The binder covered a mixed hydrophobic and charged surface on an acetyltransferase from Thermaceae, a ribosomal protein N-acetylase. This surface consisted mainly of a loop and the helix that followed it.

The target had the sequence: MRPDWPRFGRVTLKPMAEGLSEEEWRGLYDTFRDPEVAEWNGASPLRTPFWLFKRFVLAENRRKDRLAFVILDEEGAYVGTLELYNLTPEEATLGILLKRERWGQGYGTEAVRAALAYAFGPLGLKRVRLRTFAHNLRARRAFLKAGFREVGESPGPRGQRDVHMEVRREDFSPQA

The starting design, a 64-residue minibinder, had the sequence: MSEKEKIYRYLVQAYKAASGYLTPEEIKKAAREMALEIIPDPSYLKEILEIEKEIGDNLDIDLN

Predicted starting complex, target first:
């Protein structure tokens, strides 16, 4: 009964502010603990206990400069998480993680497109940005399919190359 | 290690896990702010700053 939640294709973005089910909490927790997910995100696998992780997430979700979602498939099952952070009236940065079992199935692209439609429509943003590893070709291709363009590179904090991507409101097509 | 010290250290780990782009200084600042929100005790800030001096930029801290 959530017609205002962002959707595209098979994906629904459920705002975390709506409150998470226990299955969604567990899915989120397991996603951050997965070493392969952490590696491709340039992060460490989560080792924080579940109760403190829940408090951490709830506190972060209260930030005014951030919107966080769980990504749900066509059956309402947890697929991953997406956030819009460094949020201003003009722009945001996009972050996305999928549980490893859902990689390579198009869910990432669909989730990103749902987020962009929400960002440029209801939020009225003019620009969405992201960064990803230069060697993460799967993520780069998914972002390109969703409408991002690569706009630069920089060195990352661990010696890797990061690719910067963005999409502007005037270049986004909500139906394509 | 006290429960207060464990909370700060676990929050450092949570920020490391949640972001691949934060610097060590940004992680420590965020973890400190949240730890003080959880335990709003003025003396806790001094304990956190001592932990931060001890760990420096080495955020692979022992949690056991």
């Amino acid at each position: 009964m959530r017609p205002d939640w962002p959707r595209f294709g098979r994906v629904t973005l459920k705002p975390m502010a709506e409150g998470l089910s226990e299955e969604e909490w567990r899915g989120l927790y397991d996603t951050f603990r997965d070493p392969e997910v952490a590696e491709w995100n340039g992060a460490s696998p989560l080792r924080t206990p579940f109760w403190l992780f829940k408090r951490f997430v709830l506190a972060e979700n209260r930030r005014k400069d951030r919107l966080a979602f769980v990504i749900l498939d066509e059956e309402g099952a947890y697929v991953g998480t997406l956030e819009l952070y460094n949020l201003t009236p003009e722009e945001a940065t996009l972050g996305i993680l999928l549980k490893r079992e859902r990689w390579g199935q198009g869910y990432g692209t669909e989730a990103v497109r749902a987020a962009l439609a929400y960002a440029f429509g209801p939020l009225g943003l003019k620009r969405v940005r992201l960064r990803t590893f230069a060697h993460n070709l799967r993520a780069r291709r998914a972002f390109l399919k969703a409408g991002f363009r690569e706009v630069g590179e920089s060195p990352g904090p661990r010696g890797q190359r990061d690719v910067h991507m963005e999409v502007r409101r005037e270049d986004f097509s909500p139906q394509a | 290690m006290s429960e207060k010290e464990k909370i700060y250290r676990y929050l450092v780990q949570a920020y490391k896990a949640a972001s691949g782009y934060l610097t060590p200084e940004e992680i420590k600042k965020a973890a400190r702010e949240m730890a003080l929100e959880i335990i709003p005790d003025p003396s806790y800030l001094k304990e956190i700053l001592e932990i931060e001096k001890e760990i420096g930029d080495n955020l692979d801290i022992d949690l056991n």

All structures and binding outcomes described here were computational estimates, and none was measured.

The target loop included Ser44 to Thr48, and the helix presented Leu52, Phe56 and Ala59 beside the charged Arg55, Glu60 and Arg62. The binder met them chiefly through its first two helices. Each variant carried one replacement in the binder and was compared with the parent, the best design up to that point. Only improvements were carried forward.

Next to the parent, the p.Ile38Gln variant was predicted to bind far worse. Ile38, in the second helix, had only grazed target Leu52 and Arg55, yet with glutamine the binder could not be placed reliably. Such light contacts did not explain the loss, although isoleucine may have supported the binder's own fold.

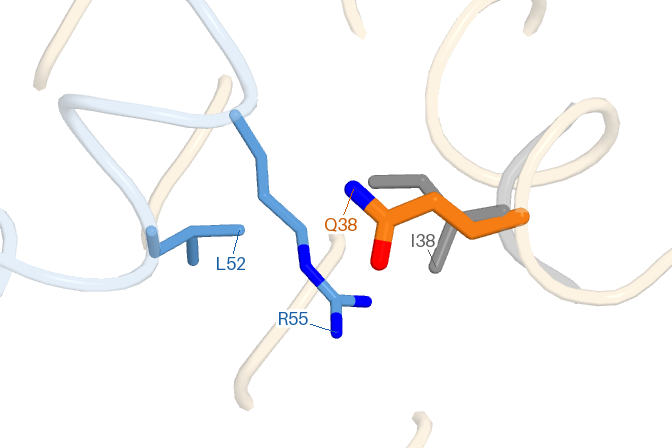
The p.Ile38Gln variant laid onto the parent's pose, with the old side chain in gray, the new one in orange, and target Leu52 and Arg55 in blue. Dashes in these pictures mark polar contacts in a single prediction; some don't hold up in repeat predictions, and the text doesn't count them.

When it came to p.Ile61Val, modelled binding stayed about where it was. Ile61, in a binder loop, brushed target Arg47, whereas the shorter valine made no consistent contact. The missing methyl group apparently mattered little, and isoleucine was retained.

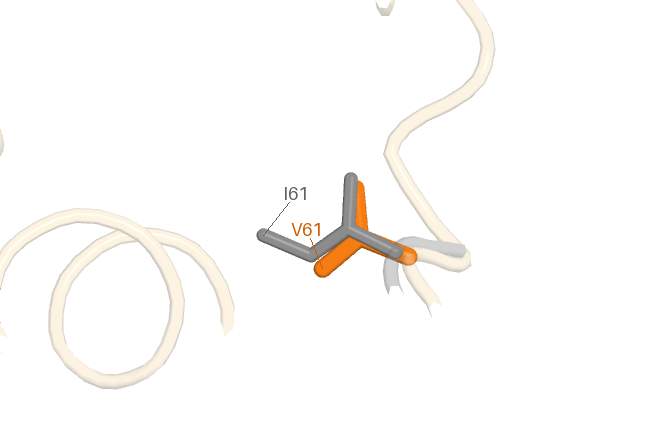
The site of p.Ile61Val, with no target residue near enough to be drawn.

The predicted affinity of the p.Tyr15Arg variant decreased sharply. From the first helix, Tyr15 had rested against target Phe56 and hydrogen-bonded to Glu60. Arginine could in principle pair with that glutamate, but no dependable complex emerged, suggesting that charge could not substitute for an aromatic ring with a polar tip.

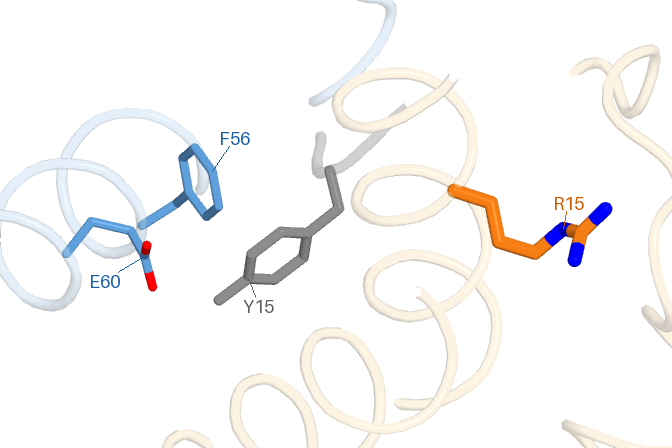
The p.Tyr15Arg variant superimposed on the parent's pose, beside target Phe56 and Glu60.

With p.Ala14Ile in place, the binder was expected to bind worse. Ala14, in the first helix, lay against target Phe56, and isoleucine left the binding arrangement uncertain. A β-branched side chain was probably too bulky for this close approach, despite being more hydrophobic.

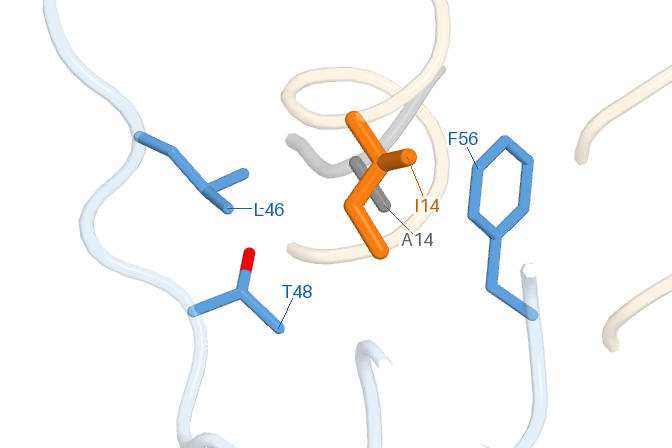
The p.Ala14Ile replacement among target Leu46, Thr48 and Phe56.

The sequence containing p.Leu11Lys was computed to bind much more loosely. Leu11 of the first helix had contacted target Leu52 and Phe56, while the lysine variant found no convincing position on the target. Burying a charge against these nonpolar side chains was the likely cost.

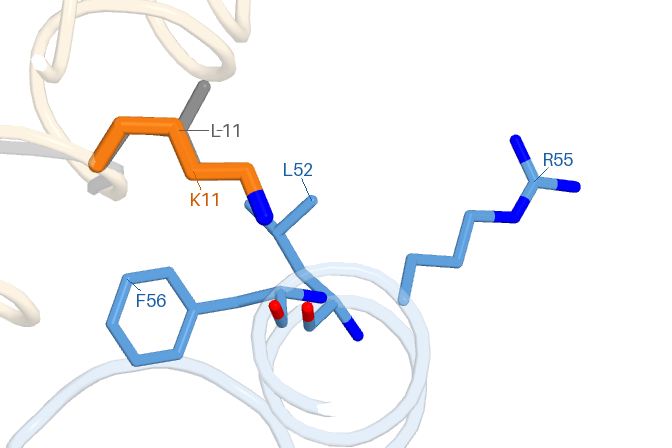
The p.Leu11Lys variant overlaid on the parent's pose, with target Leu52, Arg55 and Phe56.

Given p.Met34Gly, the expected binding was greatly diminished. Met34 had reached from the second helix to target Phe56 and Ala59, and without it the complex was poorly defined. Glycine presumably removed this hydrophobic cover and may also have loosened the helix.

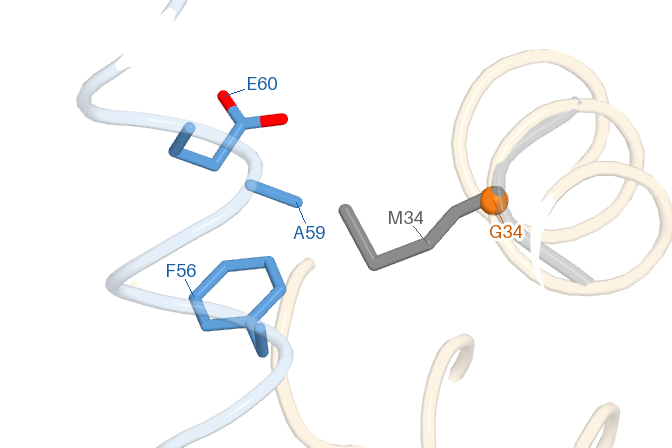
The p.Met34Gly variant laid onto the parent's pose, facing target Phe56, Ala59 and Glu60.

Compared with the parent, the p.Gln13His variant was predicted to bind about equally well. At this first-helix position, both residues hydrogen-bonded to the backbone of target Pro45 and Arg47 and lay against Leu46 and Arg47, so histidine seemed to fill the same polar role. Binder Tyr21 also gained contact with target Tyr85, without evident benefit.

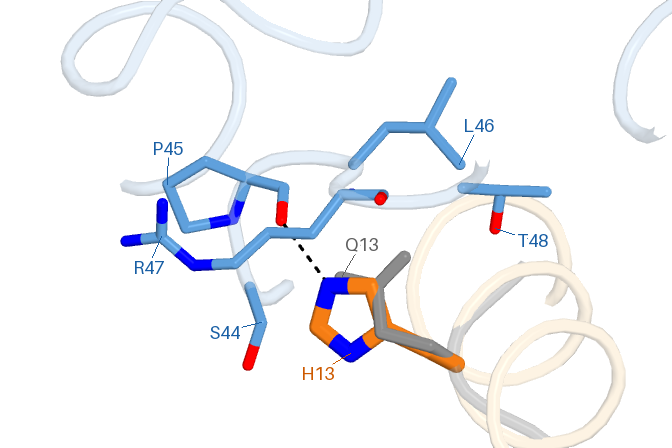
The p.Gln13His replacement alongside target residues Ser44 to Thr48.

In the case of p.Tyr10Gly, modelled binding became far better. Tyr10, in the first helix, had touched target Arg47, Thr48, Pro49 and Leu52. Glycine gave up this packing but kept the backbone hydrogen bond to Thr48, and binder Ala14 now reached that threonine too. The ring may therefore have held the helix away from the target loop. This variant became the parent.

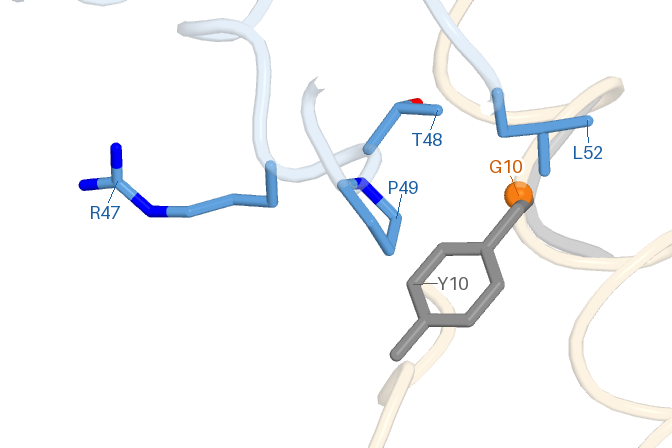
The p.Tyr10Gly replacement with target Arg47, Thr48, Pro49 and Leu52.

The computed affinity of the p.Ala17Arg variant fell steeply. Ala17, in the first helix, had sat against target Leu46, whereas arginine held no stable contact and the binder adopted a different pose. A long, charged side chain appeared incompatible with this snug, nonpolar site.

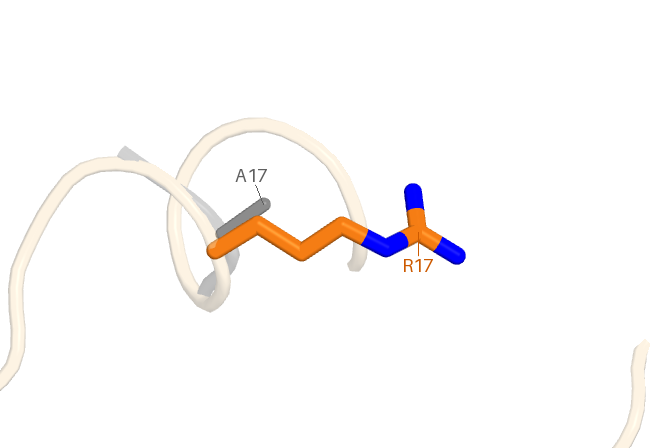
The site of p.Ala17Arg, with the parent laid onto the variant's pose and no target residue close enough to show.

With p.Gln13Asn in place, the binder was predicted to bind better. In the parent, Gln13 hydrogen-bonded to the backbone of target Pro45, Arg47 and Thr48 and to the Thr48 side chain, while leaning on Leu46 and Arg47. Asparagine preserved all of this, and binder Ala18 gained contact with target Phe32. The shorter amide perhaps allowed closer seating than glutamine or the bulkier histidine. It was carried forward with Gly10.

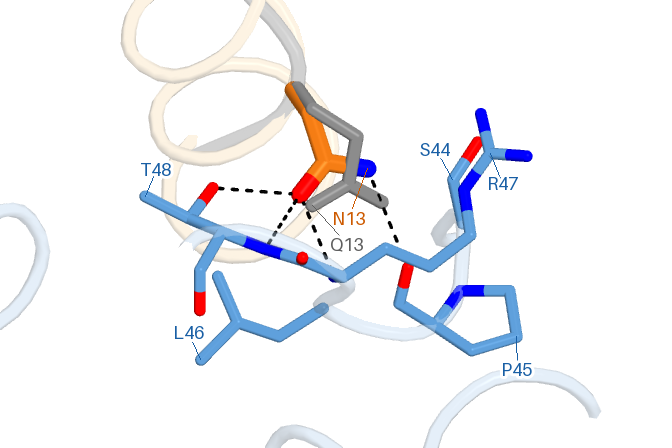
The p.Gln13Asn replacement beside target residues Ser44 to Thr48.

The sequence containing p.Asp60Tyr bound with essentially unchanged tightness in the prediction. Asp60, in a binder loop, had only skimmed target Ser44, and tyrosine found no lasting partner, consistent with a peripheral position. Binder Lys16 lost its hydrogen bond to Ser44 at no apparent cost.

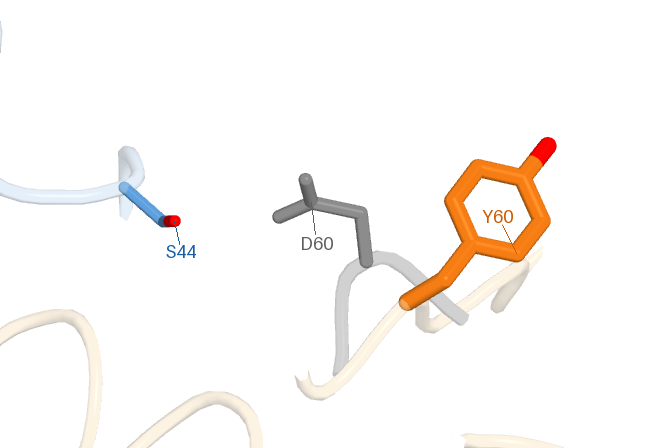
The p.Asp60Tyr replacement near target Ser44.

Given p.Gly10Gln, the expected binding was practically unaltered. Glutamine kept the backbone hydrogen bond to target Thr48 and added packing against Pro49 and Leu52. Elsewhere in the binder, Ile38 gained contact with target Arg55, while Lys16 lost its bond to target Ser44 and Met34 its contact with target Ala59. Glycine was retained but was evidently not essential, which pointed to the rigid tyrosine ring as the earlier obstacle.

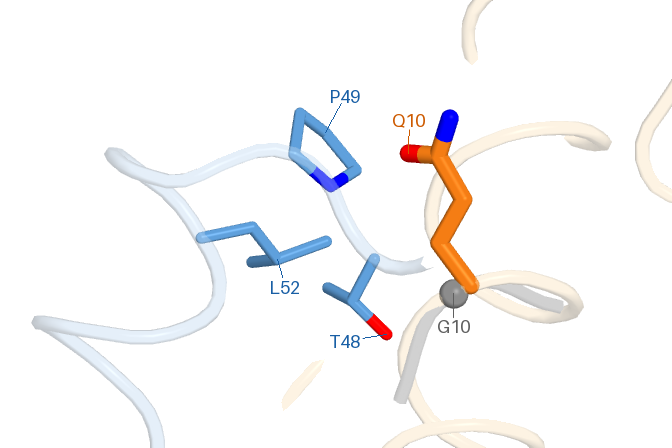
The p.Gly10Gln replacement with target Thr48, Pro49 and Leu52.

Next to the parent, the p.Leu63Asp variant was modelled as binding about as well. Leu63, in the binder's terminal loop, lay against target Arg47, which aspartate scarcely reached despite its complementary charge. Binder Glu37 gained a salt bridge with target Arg62, and binder Lys16 lost its bond to target Ser44. These changes may have been minor or offsetting, and leucine stayed.

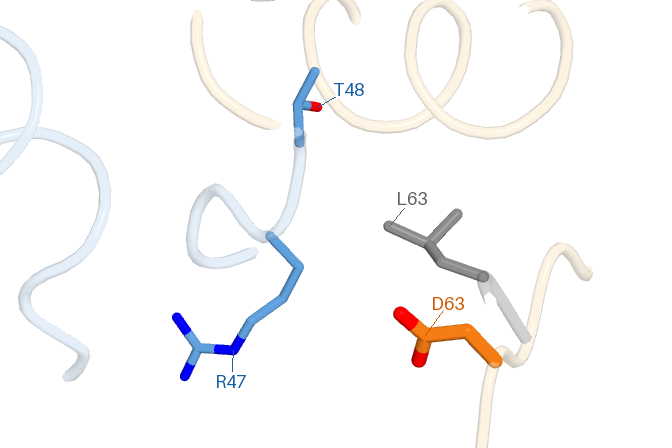
The p.Leu63Asp replacement next to target Arg47 and Thr48.

When it came to p.Met34Leu, predicted binding improved. Leucine covered target Phe56 and Ala59 as methionine had. Along the same binder helix, Glu37 formed a salt bridge with target Arg62 and Ile38 met target Arg55, although the bond from binder Lys16 to target Ser44 was lost. Together with the glycine result, this suggested a need for hydrophobic bulk, better supplied by the less flexible leucine. The variant became the parent.

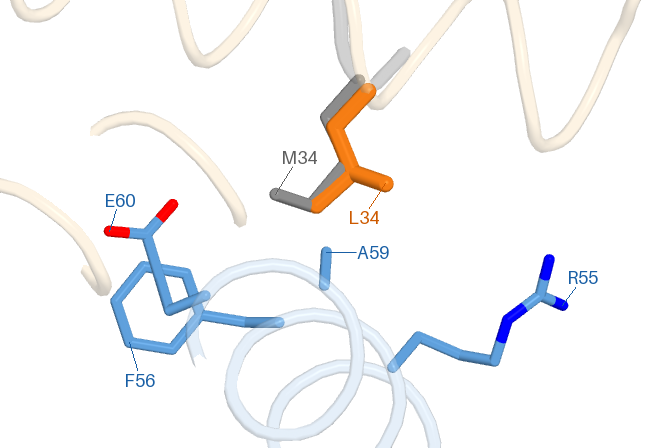
The p.Met34Leu replacement facing target Arg55, Phe56, Ala59 and Glu60.

The predicted affinity of the p.Ala18Leu variant decreased greatly. At this first-helix position, both alanine and leucine contacted target Phe32 and Phe56, and binder Lys16 even regained its bond to target Ser44. The contacts did not account for the decline, though crowding against the two rings was possible.

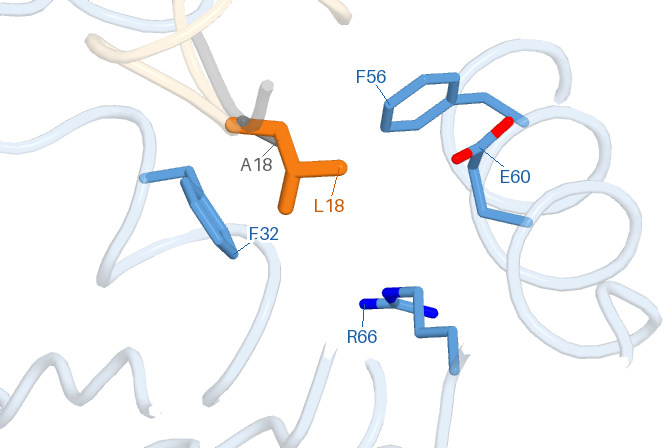
The p.Ala18Leu replacement among target Phe32, Phe56, Glu60 and Arg66.

With p.Ala17Phe in place, the binder was expected to bind worse. Phenylalanine exchanged alanine's contact with target Leu46 for contacts with Phe32, Ala38, Ala43, Ser44, Pro45 and Leu97. However, binder Ala14 lost its packing and backbone hydrogen bond with target Thr48, and binder Ala18 parted from target Phe32. As with arginine, a large residue here seemed to disturb the seating of the first helix.

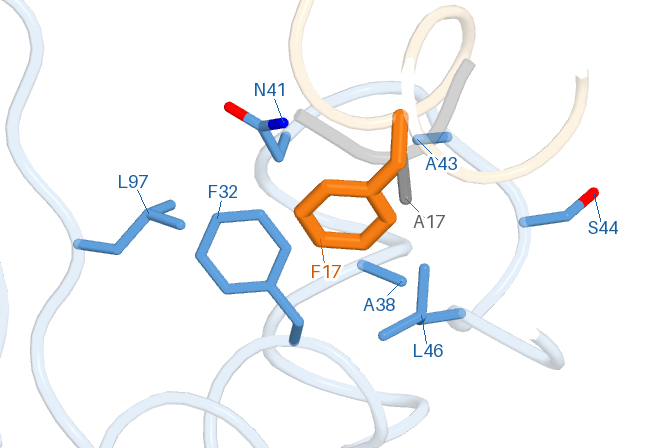
The p.Ala17Phe replacement with target Phe32, Ala38, Asn41, Ala43, Ser44, Leu46 and Leu97.

The best design overall combined p.Tyr10Gly, p.Gln13Asn and p.Met34Leu. It was predicted to bind far better than the starting design, and its interface was modelled with confidence.

Its sequence was: MSEKEKIYRGLVNAYKAASGYLTPEEIKKAARELALEIIPDPSYLKEILEIEKEIGDNLDIDLN

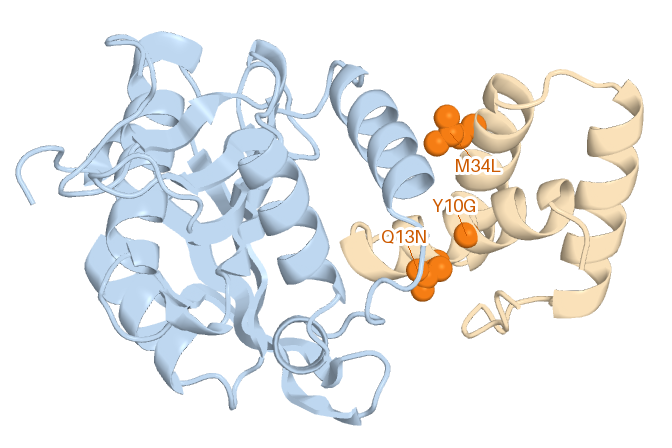
The whole final complex, with the target in pale blue, the binder in pale orange, and side chains that differ from the start as orange spheres.

Taken together, the predictions favored a binder whose first helix lay close to the target loop. This meant glycine or glutamine rather than tyrosine at binder position 10, a compact hydrogen-bonding asparagine at 13, and alanine at 14, 17 and 18. Around target Leu52, Phe56 and Ala59, they favored leucine at binder positions 11 and 34, isoleucine at 38, and a tyrosine at 15 that also reached target Glu60. Binder loop positions 60, 61 and 63 tolerated the replacements tried. The predictions argued against enlarging the three alanines, even where this added contacts, and against introducing charge at 11 or 15, a polar residue at 38, or glycine at 34.